The site on the bacterial 8-oxo-dGTP diphosphatase posed a problem of mixed chemistry. Leucine and valine side chains lay among acidic and basic ones across strands, loops and helices, so a binder had to cover nonpolar surface while accommodating charges of both signs.

Target sequence: MLRTIHRTIVSALIFSQDGKLLMGMKDPQKGGVYADCWHIPGGGIEEGEDEVSALQREIREEVGIDITNQKVRLVDDEGKGESEKTLSNGEKVLCKMDFHVYRVDLNQYVDEINTQLGDDLVKIEWVDVSRLENYKLTPPSQRLFEKLHLI

Starting minibinder, 63 residues: DRERERRRRMLLEQLRFAAPAALRRFRRRLEENGGGNPRAIERIARRFVEELEEAIEAILREA

Predicted structure:
């Protein structure tokens, strides 16, 4: 019925200097499958971008942070997910996603970091790692955080 | 090759999550033991080493 496409999604574990993790919640009306679930910020790769460039663009767009001068280190490339998407030509597809997750450590404390909510997210929050188990996470985020011992 | 090196670096970054988790458990066990006698401290430290070894072995299985 639906045609299947495959996409690589780049996403970031962004830590403040005081050890808080940046989390976001997508607007369900903009293609989010998991209503009221938290995840790390990220998105797809556009034509002409490598993964680092795509990550830098997505982080600026979604949460308003400039990471161009930050080290970006690959942490995991085995995460998977699925989402129904409507392409620009109107076709509905099943999008199978491979998640490539990067770590970014900011040199600022949370109260020094300015964030700006982008169009794709309805909430962003700096989360104490010890409280992550209290958040409703997307299934891919749940599996990632368990693998990395964050929960 | 380049893909093998990328994967090796990625697995090392995963250890940078597992090692602090093991350290947090070690600190918690020390606190619960109230400073403890030397034998209790040695047992707690040995568990820390064992947890690190388990994390490294799990990573190596994926390599």
């Amino acid at each position: 019925m639906l045609r299947t496409i495959h996409r690589t999604i780049v996403s970031a574990l962004i830590f403040s200097q005081d050890g808080k993790l940046l989390m976001g919640m997508k607007d369900p009306q903009k293609g989010g499958v998991y209503a009221d679930c938290w995840h790390i910020p990220g998105g797809g790769i556009e034509e002409g971008e490598d993964e680092v460039s795509a990550l830098q663009r997505e982080i600026r767009e979604e949460v308003g942070i400039d990471i161009t001068n930050q080290k970006v280190r690959l942490v995991d490339d085995e995460g998977k997910g699925e989402s129904e998407k409507t392409l620009s030509n109107g076709e509905k597809v099943l999008c199978k996603m491979d998640f490539h997750v990067y770590r970014v450590d900011l040199n600022q404390y949370v109260d020094e970091i300015n964030t700006q909510l982008g169009d794709d997210l309805v909430k962003i929050e700096w989360v104490d790692v010890s409280r992550l188990e209290n958040y409703k996470l997307t299934p891919p985020s749940q599996r990632l955080f368990e693998k990395l011992h964050l929960i | 090759d380049r893909e093998r090196e990328r994967r090796r670096r990625m697995l090392l970054e995963q250890l940078r999550f597992a090692a602090p988790a093991a350290l947090r458990r070690f600190r918690r066990r020390l606190e619960e033991n109230g400073g403890g006698n030397p034998r209790a401290i040695e047992r707690i430290a040995r568990r820390f080493v064992e947890e690190l070894e388990e994390a490294i072995e799990a990573i190596l299985r994926e390599a």

Every structure here was computed rather than measured, as was every change in binding, which came from how a structure prediction model rated the variant's interface. Each variant was built on the best design so far, called the reference, and compared with it.

## Variant 1: Glu62 to Asp

Replacing the binder's Glu62 with Asp left predicted affinity about the same, and Glu stayed. This position in the second helix lay near the target's Glu78. The shorter side chain still put one negative charge beside another, so any repulsion probably persisted.

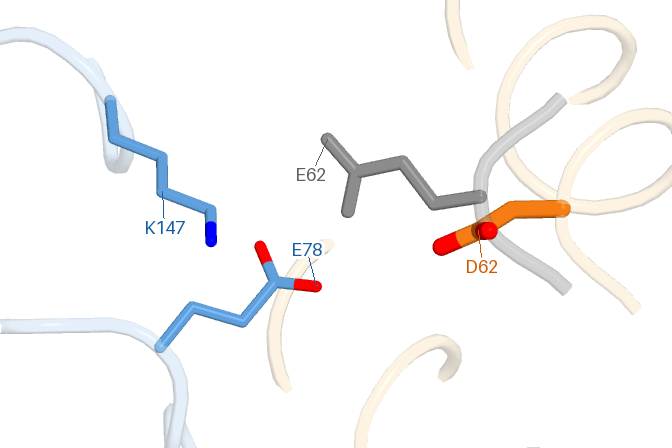
Glu62 to Asp, with the old side chain in gray, the new one in orange, and target residues Glu78 and Lys147 in blue. Here and below, any dashes link polar atoms that lie close in one sampled model; some don't hold up in repeat predictions, and the text doesn't count them.

## Variant 2: Gln14 to Met

With Gln14 to Met, in the binder's first helix, predicted affinity fell sharply. Glutamine had rested against the target's Val75 and Leu148 and formed hydrogen bonds to Asp76 and the Val75 backbone. Methionine lacks the amide that made those bonds, a plausible cause, but the variant could not be placed reliably on the target. The starting design remained the reference.

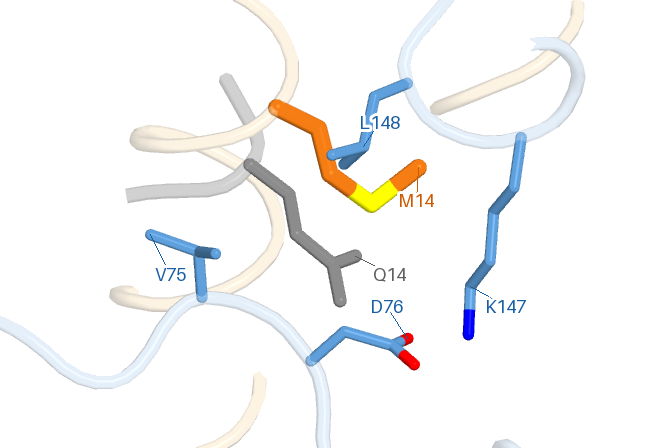
Gln14 to Met, with target residues Val75, Asp76, Lys147 and Leu148.

## Variant 3: Phe48 to Thr and Glu62 to Arg

Predicted affinity rose when Phe48 to Thr and Glu62 to Arg were made together in the second helix. Neither residue at binder position 48 had a consistent target contact. At position 62, an acid near the target's Glu78 gave way to an arginine lying against its Lys147, despite their shared positive charge. The binder's Arg24 also gained contact with target Val129, and its Ala55 with target His149.

Separating the acids and adding packing may have helped, though neither replacement was tested alone. Both were carried into the new reference.

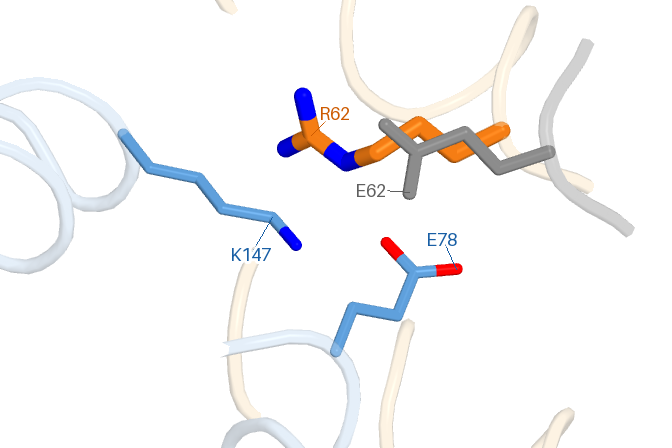
Glu62 to Arg, with target residues Glu78 and Lys147.

## Variant 4: Arg25 to Tyr and Arg62 to Tyr

Arg25 to Tyr combined with Arg62 to Tyr brought a large fall in predicted affinity, and neither was kept. Binder position 25, in the first helix, had no stable partner before or after. Tyr62 lost the arginine's contact with target Lys147, and binder Ala55 came away from target His149. Loosening of the second helix was a possible explanation, although an effect of Tyr25 could not be excluded.

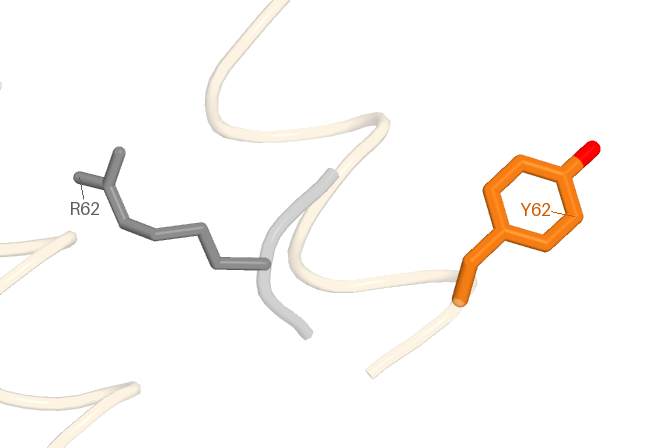
Arg62 to Tyr, with the old binder laid onto the new pose and no target residue near enough to draw.

## Variant 5: Ala21 to Leu

Predicted affinity fell steeply on changing Ala21 to Leu in the first helix. Alanine had touched the target's His149, whereas leucine met its Leu150. Binder Gln14 lost its hydrogen bond to target Asp76, and binder Arg24 lost both its contact with target Val129 and a hydrogen bond to the His149 backbone.

New interactions, from binder Ile59 to target His149 and from binder Arg62 to the backbone of target Lys147, did not compensate. The larger side chain may have shifted how the helix sat. Ala21 was retained.

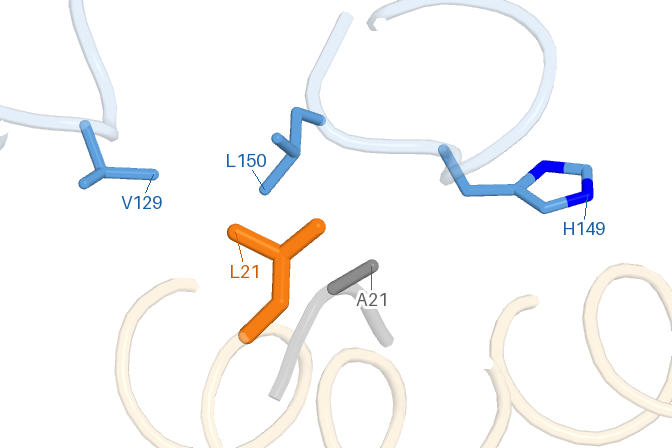
Ala21 to Leu, with target residues Val129, His149 and Leu150.

## Variant 6: Arg6 to Phe and Arg28 to Glu

After Arg6 to Phe and Arg28 to Glu, predicted affinity fell. The arginines, toward opposite ends of the first helix, had formed salt bridges with the target's Asp77 and Glu133 respectively. Phe6 kept only the contact with target Leu74, Glu28 merely grazed target Ser130, and binder Arg24 left target Val129. Losing two charge pairs probably mattered, in unknown proportions. Both arginines stayed.

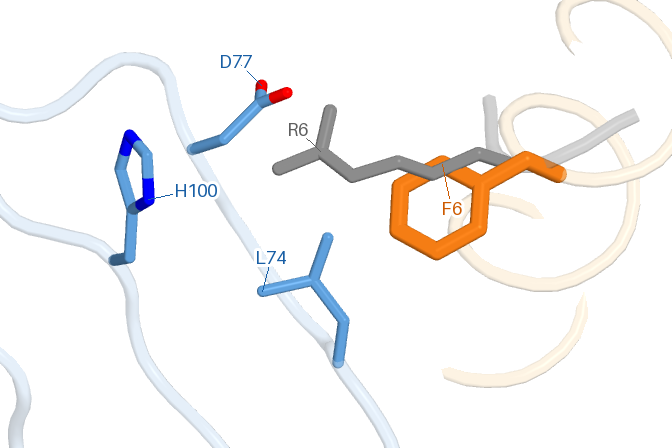
Arg6 to Phe, with target residues Leu74, Asp77 and His100.

## Variant 7: Gln14 to Met

Gln14 to Met, now in a binder carrying Thr48 and Arg62, made predicted affinity fall and was discarded. Methionine lay against the target's Val75 and Asp76 but made neither of glutamine's hydrogen bonds and missed target Leu148. Binder Arg62 gained a salt bridge to target Glu78, which apparently could not offset those losses.

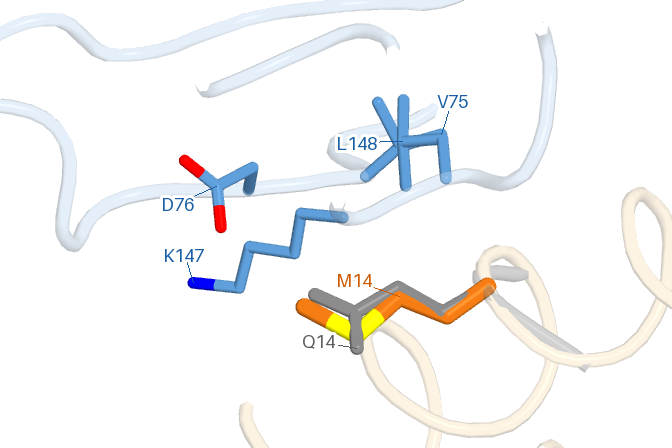
Gln14 to Met, shown with Val75, Asp76, Lys147 and Leu148 of the target.

## Variant 8: Arg7 to Lys and Met10 to His

Arg7 to Lys with Met10 to His produced a steep fall in predicted affinity, leaving the reference unchanged. In the first helix, Arg7 had paired with the target's Glu78, and Met10 had stretched across its Leu74, Val75, Asp76 and Asp77. No dependable binding arrangement emerged, so the new contacts were unknown. Lysine offers fewer hydrogen bonds than arginine, and histidine is more polar and less flexible than methionine; either difference could have contributed.

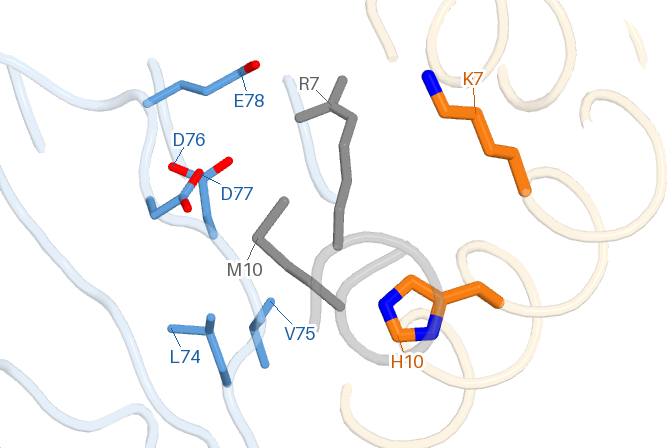
Met10 to His and Arg7 to Lys, laid onto the earlier design's pose, with target residues Leu74 through Glu78.

## Variant 9: Arg9 to Leu

Changing Arg9 to Leu made no appreciable difference to predicted affinity. This first-helix arginine had only brushed the target's Leu74, and leucine found no lasting contact, suggesting a position at the margin of the interface. The replacement was not adopted.

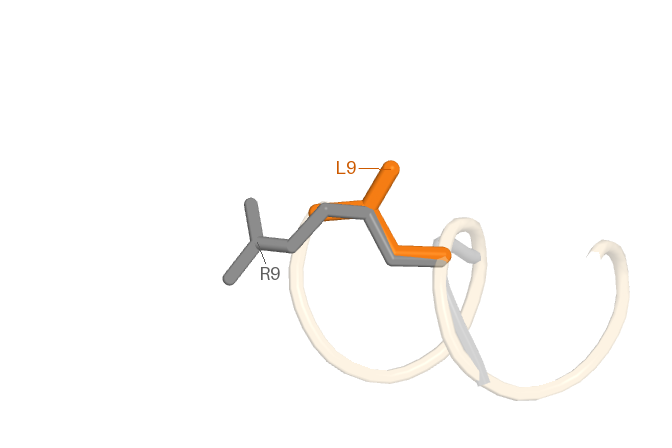
Arg9 to Leu, with no target residue close enough to appear.

## Variant 10: Ala21 to Glu and Arg62 to Lys

Predicted affinity fell far below the reference with Ala21 to Glu and Arg62 to Lys. Glu21 still touched the target's His149, while Lys62 stayed near the like charge of target Lys147 without arginine's packing. Binder Arg24 lost its hold on target Val129 and the His149 backbone, and binder Ala55 also parted from His149.

The same Arg24 contacts had disappeared with Leu21, hinting that size at position 21 mattered, but the lysine could have shared responsibility. Neither replacement was kept.

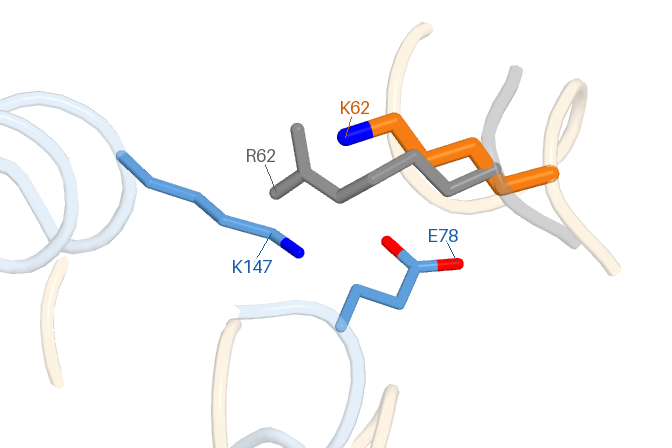
Arg62 to Lys, with target residues Glu78 and Lys147.

## Variant 11: Arg6 to Met and Phe17 to Met

Arg6 to Met and Phe17 to Met, both in the first helix, led to a fall in predicted affinity. Met6 gave up the target's Leu74 and the salt bridge to its Asp77. Met17 reached the same largely nonpolar target patch as phenylalanine: Leu13, Phe15, Val75, Arg103, Leu148 and Leu150.

Binder Gln14 lost its packing against target Val75 and its bond to Asp76, while binder Ala21 moved from target His149 to Leu150. The binder's Arg28 and Arg62 gained hydrogen bonds to the target backbone at Ser130 and Lys147 respectively. The losses may have outweighed these gains, and the pair was dropped.

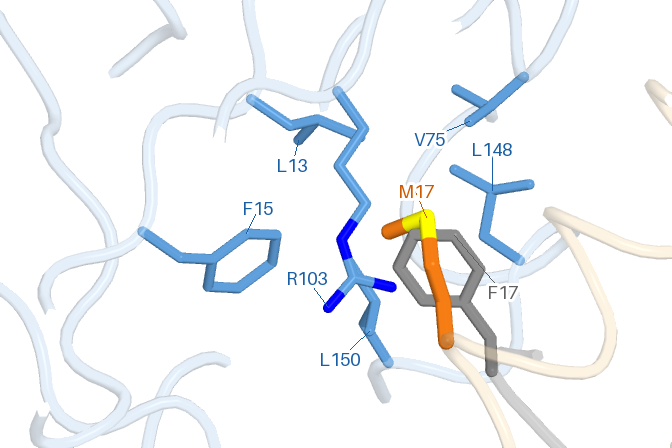
Phe17 to Met, with target residues Leu13, Phe15, Val75, Arg103, Leu148 and Leu150.

## Variant 12: Phe17 to Ile

With Phe17 to Ile alone, predicted affinity rose, and this variant became the reference. Isoleucine kept the target's Val75, Arg103, Leu148 and Leu150 but no longer reached Leu13 or Phe15. The backbone of binder Arg16 gained a hydrogen bond to target Arg103, and binder Ala18 and Ala21 gained contact with target His149 and Leu150 respectively.

The smaller, branched side chain may have let this stretch of helix settle closer. The gain came even though binder Arg6 left target Leu74, binder Glu13 left target Val75, and binder Gln14 lost its bond to target Asp76.

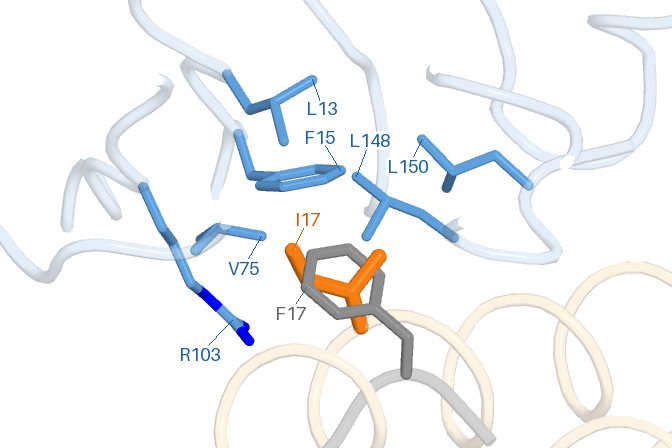
Phe17 to Ile, with target residues Leu13, Phe15, Val75, Arg103, Leu148 and Leu150.

## Variant 13: Arg6 to Gln and Ala55 to Gly

A large fall in predicted affinity followed Arg6 to Gln and Ala55 to Gly, so neither was retained. Arg6 had formed a salt bridge with target Asp77, and Ala55 had rested on target His149. The variant's placement was too uncertain to assign contacts. Neutral glutamine cannot form a salt bridge, and glycine removes a methyl group and tends to destabilize helices, so either could have been costly.

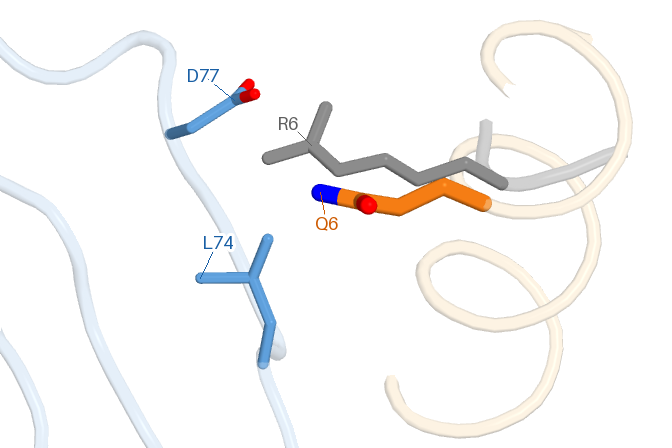
Arg6 to Gln, with target residues Leu74 and Asp77.

## Variant 14: Arg24 to Ala

Changing Arg24 to Ala made predicted affinity rise. In the reference, this first-helix arginine had been lying against the target's Gly19; alanine only skimmed its Ser130. Binder Glu13 regained target Val75, and binder Ile17 lost target Arg103. These contacts did not clearly explain the gain. Ala24 was carried forward into the new reference.

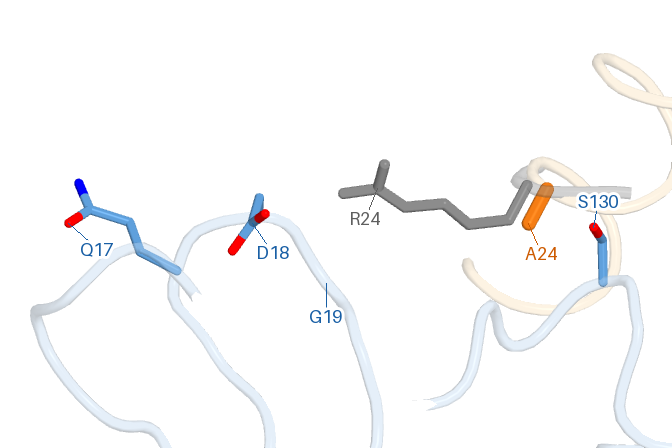
Arg24 to Ala, with target residues Gln17, Asp18, Gly19 and Ser130.

## Variant 15: Gln14 to Met

When Gln14 to Met was made in the binder carrying Ile17 and Ala24, predicted affinity fell sharply. Methionine touched target Leu148 but lost both the packing and the backbone hydrogen bond at target Val75. Binder Arg62 also lost its bond to the backbone of target Lys147. Because this reference already lacked the bond to target Asp76, the result pointed to the Val75 backbone bond as an important part of glutamine's role. Gln14 stayed.

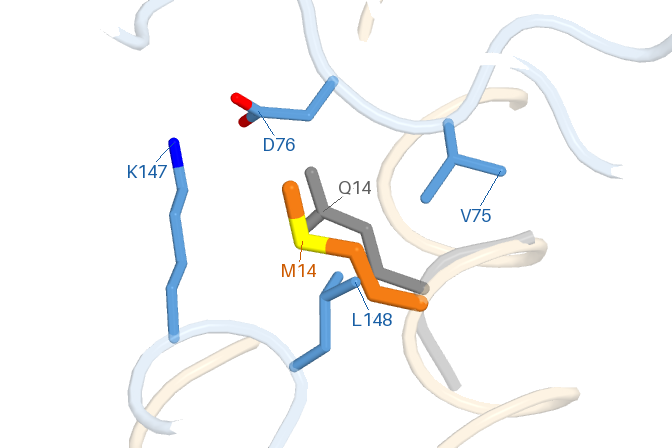
Gln14 to Met, drawn with the target's Val75, Asp76, Lys147 and Leu148.

## Variant 16: Arg39 to Glu and Arg62 to Trp

Arg39 to Glu and Arg62 to Trp, both in the second helix, made predicted affinity fall a long way, and neither was adopted. Position 39 had no regular target contact in either form. Tryptophan lost arginine's packing and backbone hydrogen bond at target Lys147, although binder Ile17 recovered target Arg103. The loss at position 62 was the more visible explanation, but the charge reversal might also have contributed.

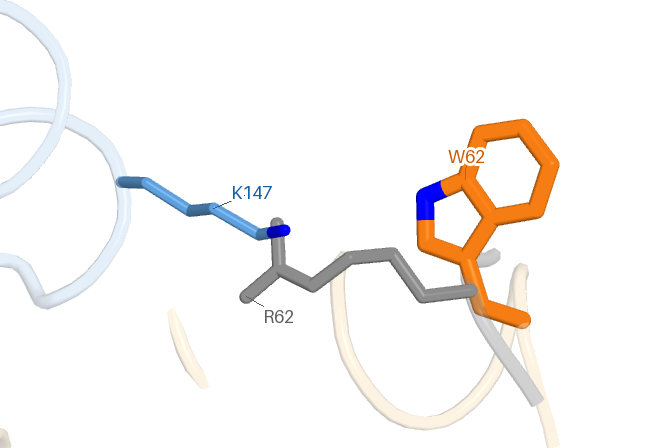
Arg62 to Trp, with target residue Lys147.

## The resulting design

Variant 14 was the best overall, with predicted affinity far above that of the start and a confidently modelled interface. It carried Phe17 to Ile, Arg24 to Ala, Phe48 to Thr and Glu62 to Arg.

Final sequence: DRERERRRRMLLEQLRIAAPAALARFRRRLEENGGGNPRAIERIARRTVEELEEAIEAILRRA

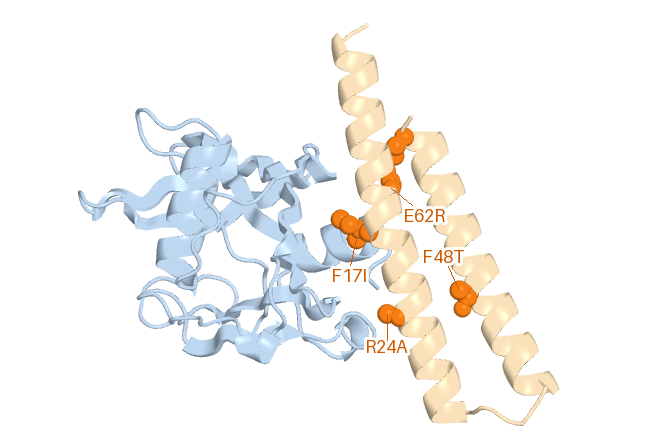
The whole final complex, with the target in pale blue, the binder in pale orange, and side chains that differ from the start as orange spheres.

## What the target wanted from a binder

The predictions favored a first helix that combined nonpolar packing with a specific hydrogen bond. Binder Met10 covered the target's Leu74 through Asp77, and the Gln14 amide bonded to the backbone of target Val75. A branched hydrophobic residue at binder position 17 suited the target's Val75, Leu148 and Leu150 better than phenylalanine did, and small alanines were preferred at positions 21 and 24.

Around this center, the favored design paired binder Arg6, Arg7, Glu13 and Arg28 with target Asp77, Glu78, Arg73 and Glu133 respectively, while binder Arg25 bonded to the target backbone at His149 and Leu150. From the second helix, Ala55 met target His149 and Arg62 held target Lys147. The evidence for these residues and Met10 came from modelled contacts or paired replacements, so their individual worth was less certain.

The predictions argued most directly against methionine at binder position 14 and a bulky side chain at 21. They also disfavored every combination that removed Arg6 or Arg62.